The target is an addiction module toxin of the RelE/StbE family, from Nevskiaceae: MKLRFTNRATRDLQRLRAFIADDNPLAARRKIDVLRRSIRTLLDQPQIGREIDQASGMRQWIAGDYVVRYFIDDQILTVNRIWHGKEERPALG

The starting binder is a nanobody, numbered sequentially along its chain: QVQLQESGGGLVQAGGSLRLSCAASGRTFSLGTVGWFRQAPGKEREFVATVLLILDFTVYADFVKGRFTLSRDNAKNMVYLQMNSLKPEDTAVYYCGATDSGLLTTNPEDYGYWGQGTQVTVSS

Predicted starting complex, target first:
Amino acid sequence: MKLRFTNRATRDLQRLRAFIADDNPLAARRKIDVLRRSIRTLLDQPQIGREIDQASGMRQWIAGDYVVRYFIDDQILTVNRIWHGKEERPALG
Amino acid sequence: QVQLQESGGGLVQAGGSLRLSCAASGRTFSLGTVGWFRQAPGKEREFVATVLLILDFTVYADFVKGRFTLSRDNAKNMVYLQMNSLKPEDTAVYYCGATDSGLLTTNPEDYGYWGQGTQVTVSS
């Protein structure tokens, strides 16, 4: 199974890392570790997220304080969006 | 575009160690993937190790477990491959490759950018 982050998901990660690093470097390291382990779990169990759109196969999974929106196509798990649970939920698409 | 430059290769006796470096320049690809591959004469390019840079998410080939470690230096835009307990069968040209997307893959055909390679020779 291959792992892909869309350009939008990559910008989401950049934003999240920047905010975490500014507040508390030690806590930032722990949160990145949690995200990394969560992505490994997702690759091992790709069906763990709830399907939120049947047409696209989009799924959503809560990974600690973060929500991961993703889909699987042609043996590639694509992370479409990732955000903090207290942020406004991104639109589909 | 991304330009990649490997260094750190050389001649070493079996059981020895080498540290390979991959320097990336050009457009910033802090969001991309950097991988190490190797090619012995007459063989296809073989996956060694890869990392998704934004998350420090690493994958190693099965034959590498315990001997090679991938690391990076964010300040220098460098990716390293520490190779320990080297064997004659590790003799190859080692290449670093990159993608400018967030695709983490072990398939060399998915990498769009390559360095020139650095020779590693392990004598018995």
């Amino acid at each position: 199974m291959k792992l892909r982050f869309t350009n939008r998901a990559t910008r989401d990660l950049q934003r999240l890392r920047a905010f975490i690093a500014d507040d508390n470097p030690l806590a930032a390291r722990r949160k990145i570790d949690v995200l990394r382990r969560s992505i490994r779990t997702l690759l091992d169990q790709p069906q763990i997220g709830r399907e939120i759109d049947q047409a696209s196969g989009m799924r959503q999974w809560i990974a600690g304080d973060y929500v991961v929106r993703y889909f699987i196509d042609d043996q590639i798990l694509t992370v479409n969006r990732i955000w903090h649970g207290k942020e406004e939920r991104p639109a589909l698409g | 575009q991304v330009q990649l430059q490997e260094s750190g290769g050389g001649l070493v006796q079996a059981g020895g160690s080498l540290r390979l470096s991959c320097a990336a320049s050009g457009r910033t690809f802090s969001l991309g993937t950097v991988g190490w591959f190797r090619q012995a004469p007459g063989k296809e390019r073989e996956f060694v190790a890869t990392v998704l840079l934004i998350l420090d998410f690493t994958v190693y080939a099965d034959f590498v477990k315990g001997r090679f470690t991938l690391s990076r230096d964010n300040a220098k835009n460098m990716v390293y491959l520490q190779m320990n307990s080297l064997k004659p069968e590790d003799t190859a040209v080692y290449y670093c490759g990159a993608t400018d997307s967030g695709l983490l893959t072990t398939n060399p055909e998915d990498y769009g950018y390559w360095g020139q390679g650095t020779q590693v020779t392990v004598s018995s």

The site has two parts. The nanobody's CDR3 pairs with the toxin's N-terminal strand, Lys2 to Phe5. CDR2 lies against the toxin's helices, where hydrophobic Leu13, Ile39 and Leu43 sit among Arg17, Arg36 and Arg40. All structures and binding effects here come from calculation rather than experiment.

The first step is G102V, in CDR3, where glycine hydrogen-bonds backbone to backbone with the toxin's Phe5. Predicted binding is much stronger, and the variant becomes the running best. Valine keeps the bond and adds side-chain packing on Phe5, while the binder's Leu55 shifts toward target Leu13. A β-branched residue probably both steadies the strand pairing and fills space that glycine leaves empty.

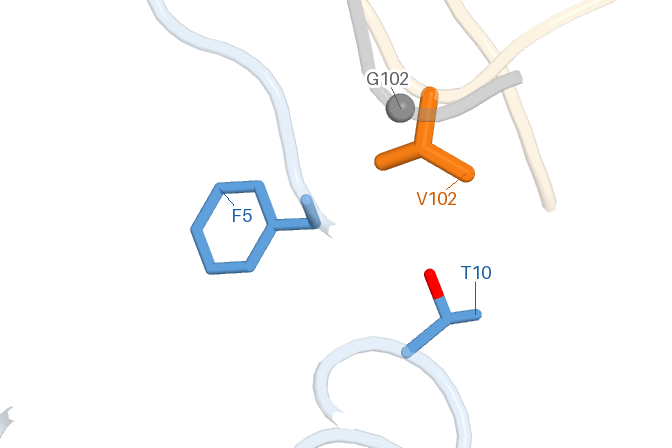
G102V beside target Phe5 and Thr10, with the old side chain gray, the new one orange and target residues blue. In every panel, a dashed line is a polar contact in that particular model; the text follows the consensus of the predictions, so the two can differ.

Next, L52G and T105S trim side chains that rest on target Phe5 and Lys2, respectively. The pair is strongly disfavored by the calculation and is dropped. No reliable binding mode emerges. Lost packing or a floppier CDR2 could be responsible.

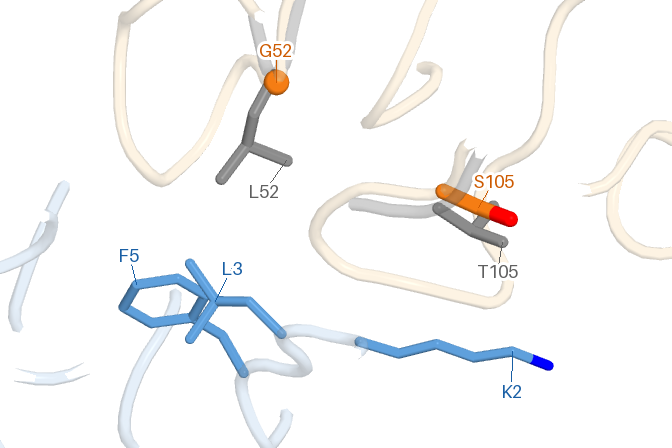
T105S and L52G overlaid on the earlier pose, with target Lys2, Leu3 and Phe5.

The third step combines L31I, I54L and L104E. Leu31 grazes target Thr10 and Gln14, Ile54 touches Leu13 and bonds through its backbone to Arg17, and Leu104 pairs with and packs against Leu3. This variant underperforms in silico and is set aside. Ile31 and Leu54 both reach the toxin's Gln14, and Glu104 keeps the pairing and touches Lys2, but the binder's Asp110 loses its salt bridge to that lysine. That loss may outweigh the added packing.

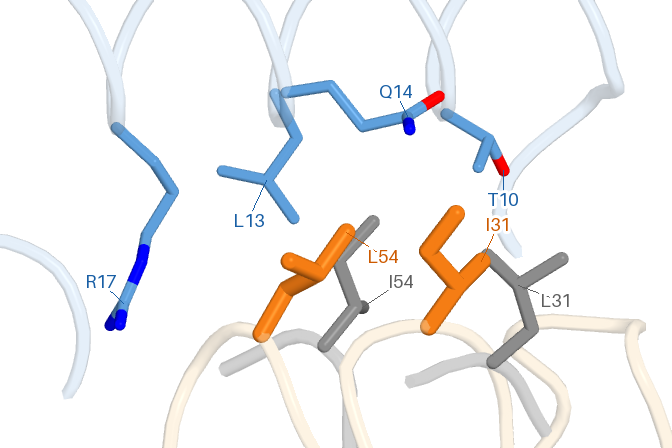
I54L and L31I near target Thr10, Leu13, Gln14 and Arg17.

F57E, V102K and L103V follow. Phe57 covers the toxin's Arg36, Ile39, Arg40 and Leu43, Val102 sits on Phe5, and Leu103 lies along Lys2 and Arg4. Predicted binding is far weaker, so none is kept. The complex cannot be modelled with confidence, plausibly because charges replace hydrophobic contacts in both halves of the site.

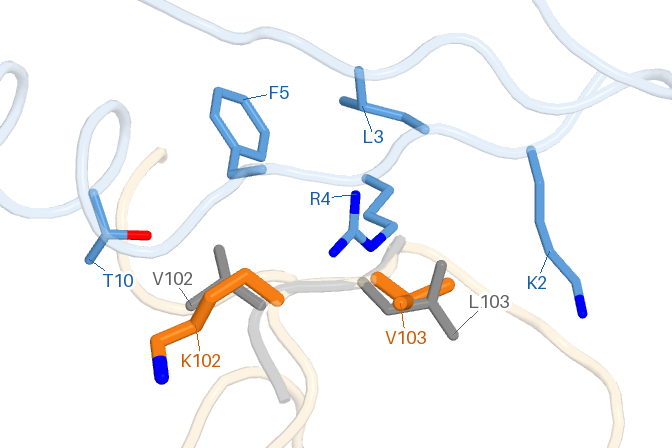
V102K and L103V by target Lys2 through Phe5 and Thr10.

The fifth step stays within CDR3: L103I, L104V and N107D. The leucines contact target Lys2, Leu3 and Arg4, while Asn107 only brushes Lys2. The set is computed to be favorable and becomes the running best. Ile103 and Val104 preserve the old contacts, Asp107 forms a salt bridge with the toxin's Lys2, and Asp110 now packs against that lysine too. Charge pairing and the strand preference of β-branched residues could both contribute.

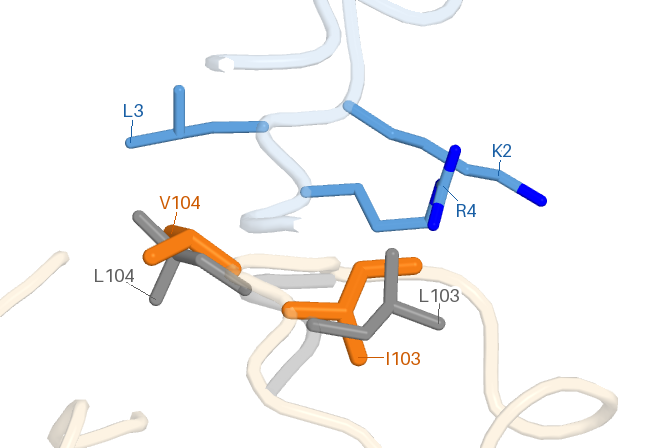
L103I and L104V against target Lys2, Leu3 and Arg4.

T33V changes a CDR1 residue with no stable target contact. Predicted binding is essentially unchanged, and threonine stays. Valine is similar in shape and also makes no lasting contact, so the small contact shifts elsewhere seem to matter little.

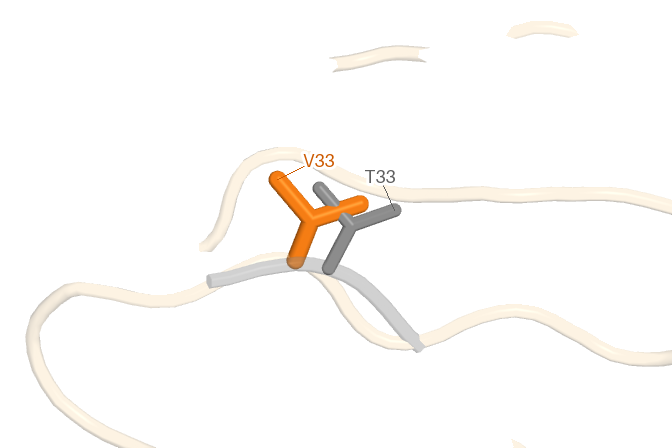
T33V, with no target residue near enough to draw.

Then come T58Q and V104F. Thr58 bonds through its backbone to target Arg40, and Val104 pairs with and touches Leu3. The variant underperforms badly in silico and is discarded. Both new residues keep those interactions, so the contacts do not explain the drop.

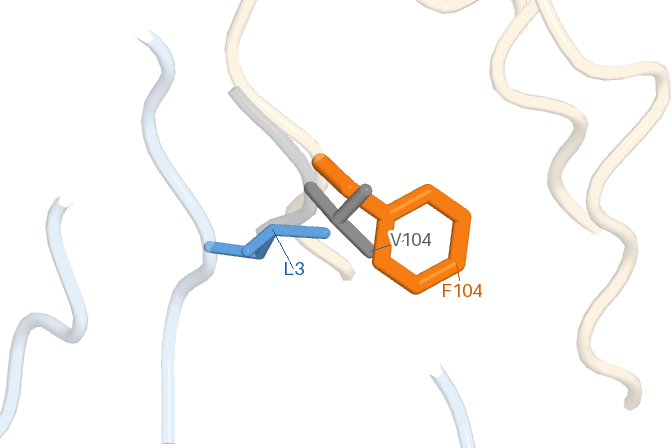
V104F next to target Leu3.

The eighth step makes I54L, T58R and D110E, at positions that engage target Leu13 and Arg17, Arg40, and Lys2, respectively. The combination is predicted to impair binding and is not adopted. Leu54 again widens its contacts, and Glu110 keeps the salt bridge but loses the packing on the toxin's Lys2. Arg58 retains the backbone bond while bringing positive charge to an arginine-rich surface, another possible cost.

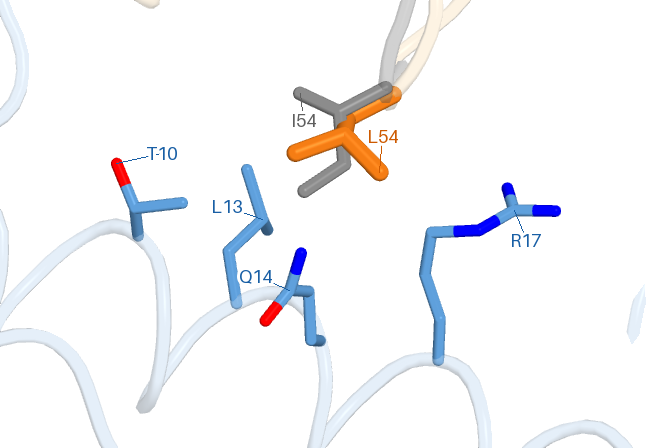
I54L among target Thr10, Leu13, Gln14 and Arg17.

L31I is now paired with F57Y. Leu31 has no persistent contact at this stage, and Phe57 spans target Arg36, Ile39, Arg40 and Leu43. The pair outperforms the running best in silico and takes its place. Ile31 stays clear of the target, and Tyr57 keeps the same partners except Leu43. The binder also loses Leu52's packing on Phe5, Val104's on Leu3, and Thr58's bond to Arg40, so the contacts do not account for the gain. A hydroxyl may suit the arginine surroundings, but neither substitution is tested alone.

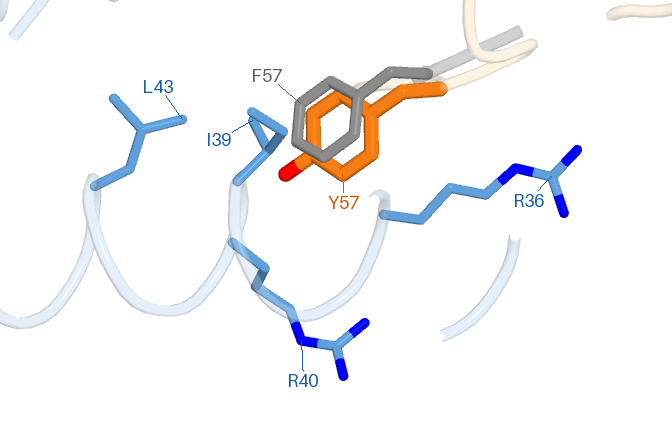
F57Y with target Arg36, Ile39, Arg40 and Leu43.

The tenth step changes CDR2 with I54N, L55Y and Y57E. Ile54 touches target Leu13, Leu55 nestles among Leu13, Leu35 and Ile39, and Tyr57 lies on Arg36, Ile39 and Arg40. This is computed to be highly unfavorable, and the running best stands. No convincing complex is found, suggesting that an acid facing the arginines cannot make up for disrupting the loop's hydrophobic face.

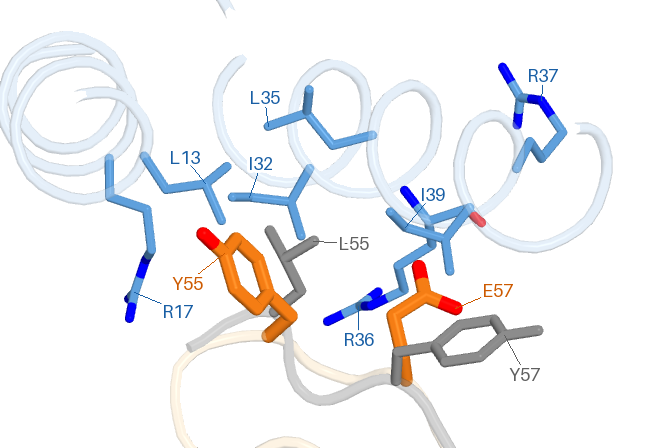
L55Y and Y57E overlaid on the earlier pose, with target residues including Leu13, Leu35, Arg36 and Ile39.

I54Q and Y57S revisit the residues on target Leu13 and on the Arg36 to Arg40 stretch. Predicted binding is much weaker, and both are rejected. Gln54 preserves isoleucine's contacts, whereas Ser57 only skims the toxin's Arg36 and Ile39. The missing ring is the likelier cause.

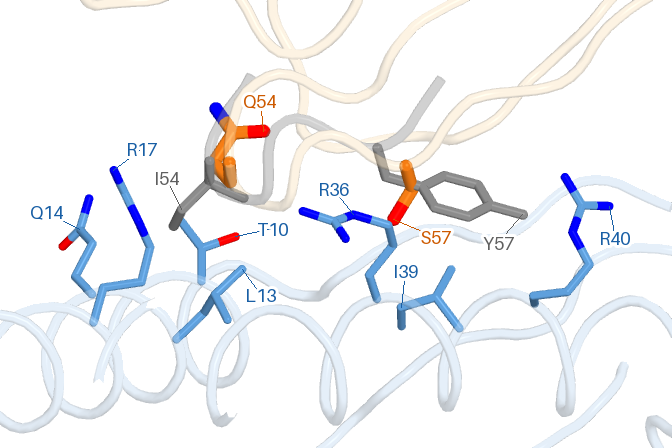
I54Q and Y57S with target residues including Leu13, Arg17, Arg36 and Ile39.

Y57G, on its own, removes the side chain lying across target Arg36, Ile39 and Arg40. It is heavily disfavored by the calculation, so tyrosine remains. Glycine retains just a glancing contact with the toxin's Arg36. This isolates position 57 and suggests that the ring's packing is a major part of the interface.

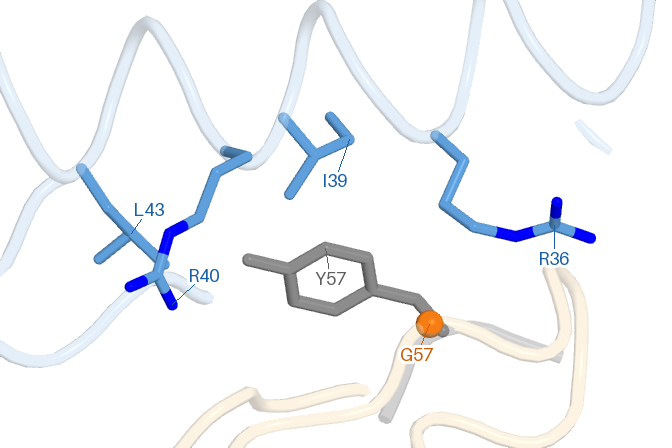
Y57G opposite target Arg36, Ile39, Arg40 and Leu43.

L55I swaps in an isomer of the leucine tucked against target Leu13, Leu35 and Ile39. It is predicted to impair binding and is not carried forward. Ile55 keeps the backbone bond to the toxin's Arg36 but loses that packing, and a new salt bridge from the binder's Asp56 to Arg36 does not compensate. Branching closer to the backbone apparently fits this pocket less well.

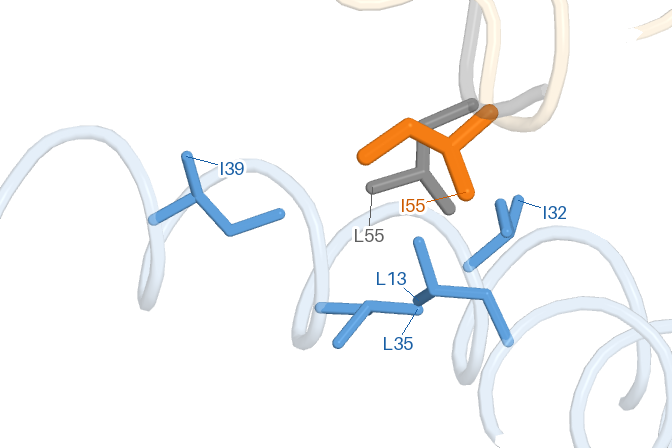
L55I facing target Leu13, Ile32, Leu35 and Ile39.

Y57K puts a long, basic side chain where the ring meets target Arg36, Ile39 and Arg40. Predicted binding is far weaker, leaving the running best unchanged. The model settles on no dependable arrangement. Lysine lacks the flat packing surface and is probably also repelled by the arginines.

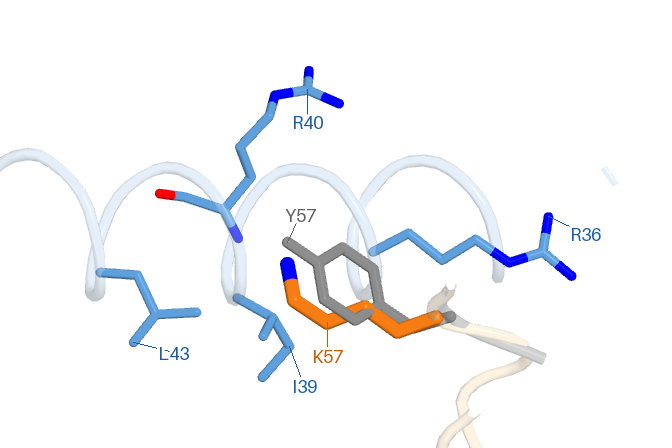
Y57K overlaid on the earlier pose, with target Arg36, Ile39, Arg40 and Leu43.

D56E, Y57F and T105W come together next. Asp56 bonds through its backbone to target Arg36, Tyr57 covers Arg36, Ile39 and Arg40, and Thr105 touches Lys2. The trio is computed to be very unfavorable and is dropped. There are new contacts: Glu56 forms salt bridges with the toxin's Arg29 and Arg36, Phe57 trades Arg36 for Leu43, and Trp105 reaches Ile76. However, the binder's Ile103, Asp107 and Asp110 stop packing on Lys2, and its Arg72 approaches target Arg17. Crowding around Lys2 and like-charge repulsion are both plausible costs.

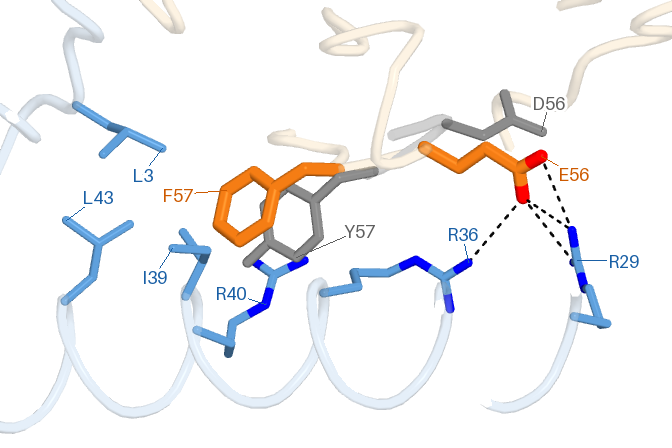
Y57F and D56E with target residues including Arg29, Arg36, Ile39, Arg40 and Leu43.

L55F and Y57R replace the leucine in the toxin's Leu13, Leu35 and Ile39 pocket and the ring on its Arg36 to Arg40 stretch. The variant underperforms by a wide margin in silico and is not kept. Its placement on the target is uncertain. Phenylalanine may be too bulky for the pocket, and arginine would face its own charge.

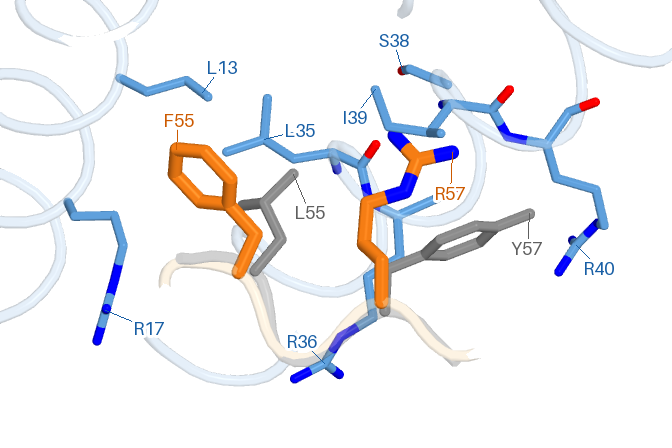
L55F and Y57R overlaid on the earlier pose, with target residues including Leu13, Leu35, Arg36, Ile39 and Arg40.

The best design overall carries L31I, F57Y, G102V, L103I, L104V and N107D. It has a confidently modelled interface and much stronger predicted binding than the start: QVQLQESGGGLVQAGGSLRLSCAASGRTFSIGTVGWFRQAPGKEREFVATVLLILDYTVYADFVKGRFTLSRDNAKNMVYLQMNSLKPEDTAVYYCGATDSVIVTTDPEDYGYWGQGTQVTVSS

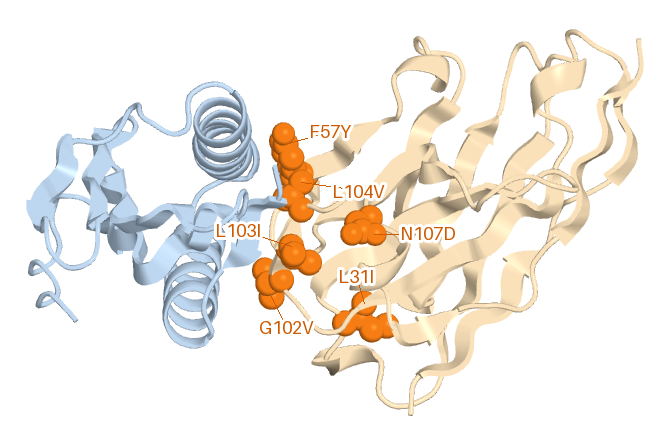
The final complex, with the target pale blue, the binder pale orange and substituted side chains as orange spheres.

Along this toxin's strand, the predictions favor backbone pairing from β-branched hydrophobic residues at binder positions 102 to 104, most clearly Val102 against Phe5. They also favor Asp107 and Asp110 around target Lys2, with Thr105 alongside. On the helices, they favor keeping Ile54 on target Leu13, leucine at 55 in the Leu13, Leu35 and Ile39 pocket, and an aromatic ring at 57 across Arg36, Ile39 and Arg40, with CDR2's backbone bonded to Arg17 and Arg36.

The calculations argue against small or charged residues at 57 and against reshaping Leu55. Less certainly, since these changes came with others, they discourage bulky aromatics at 104 or 105, glycine at 52, and added positive charge facing this basic surface. Extra salt bridges appear not to repay lost packing.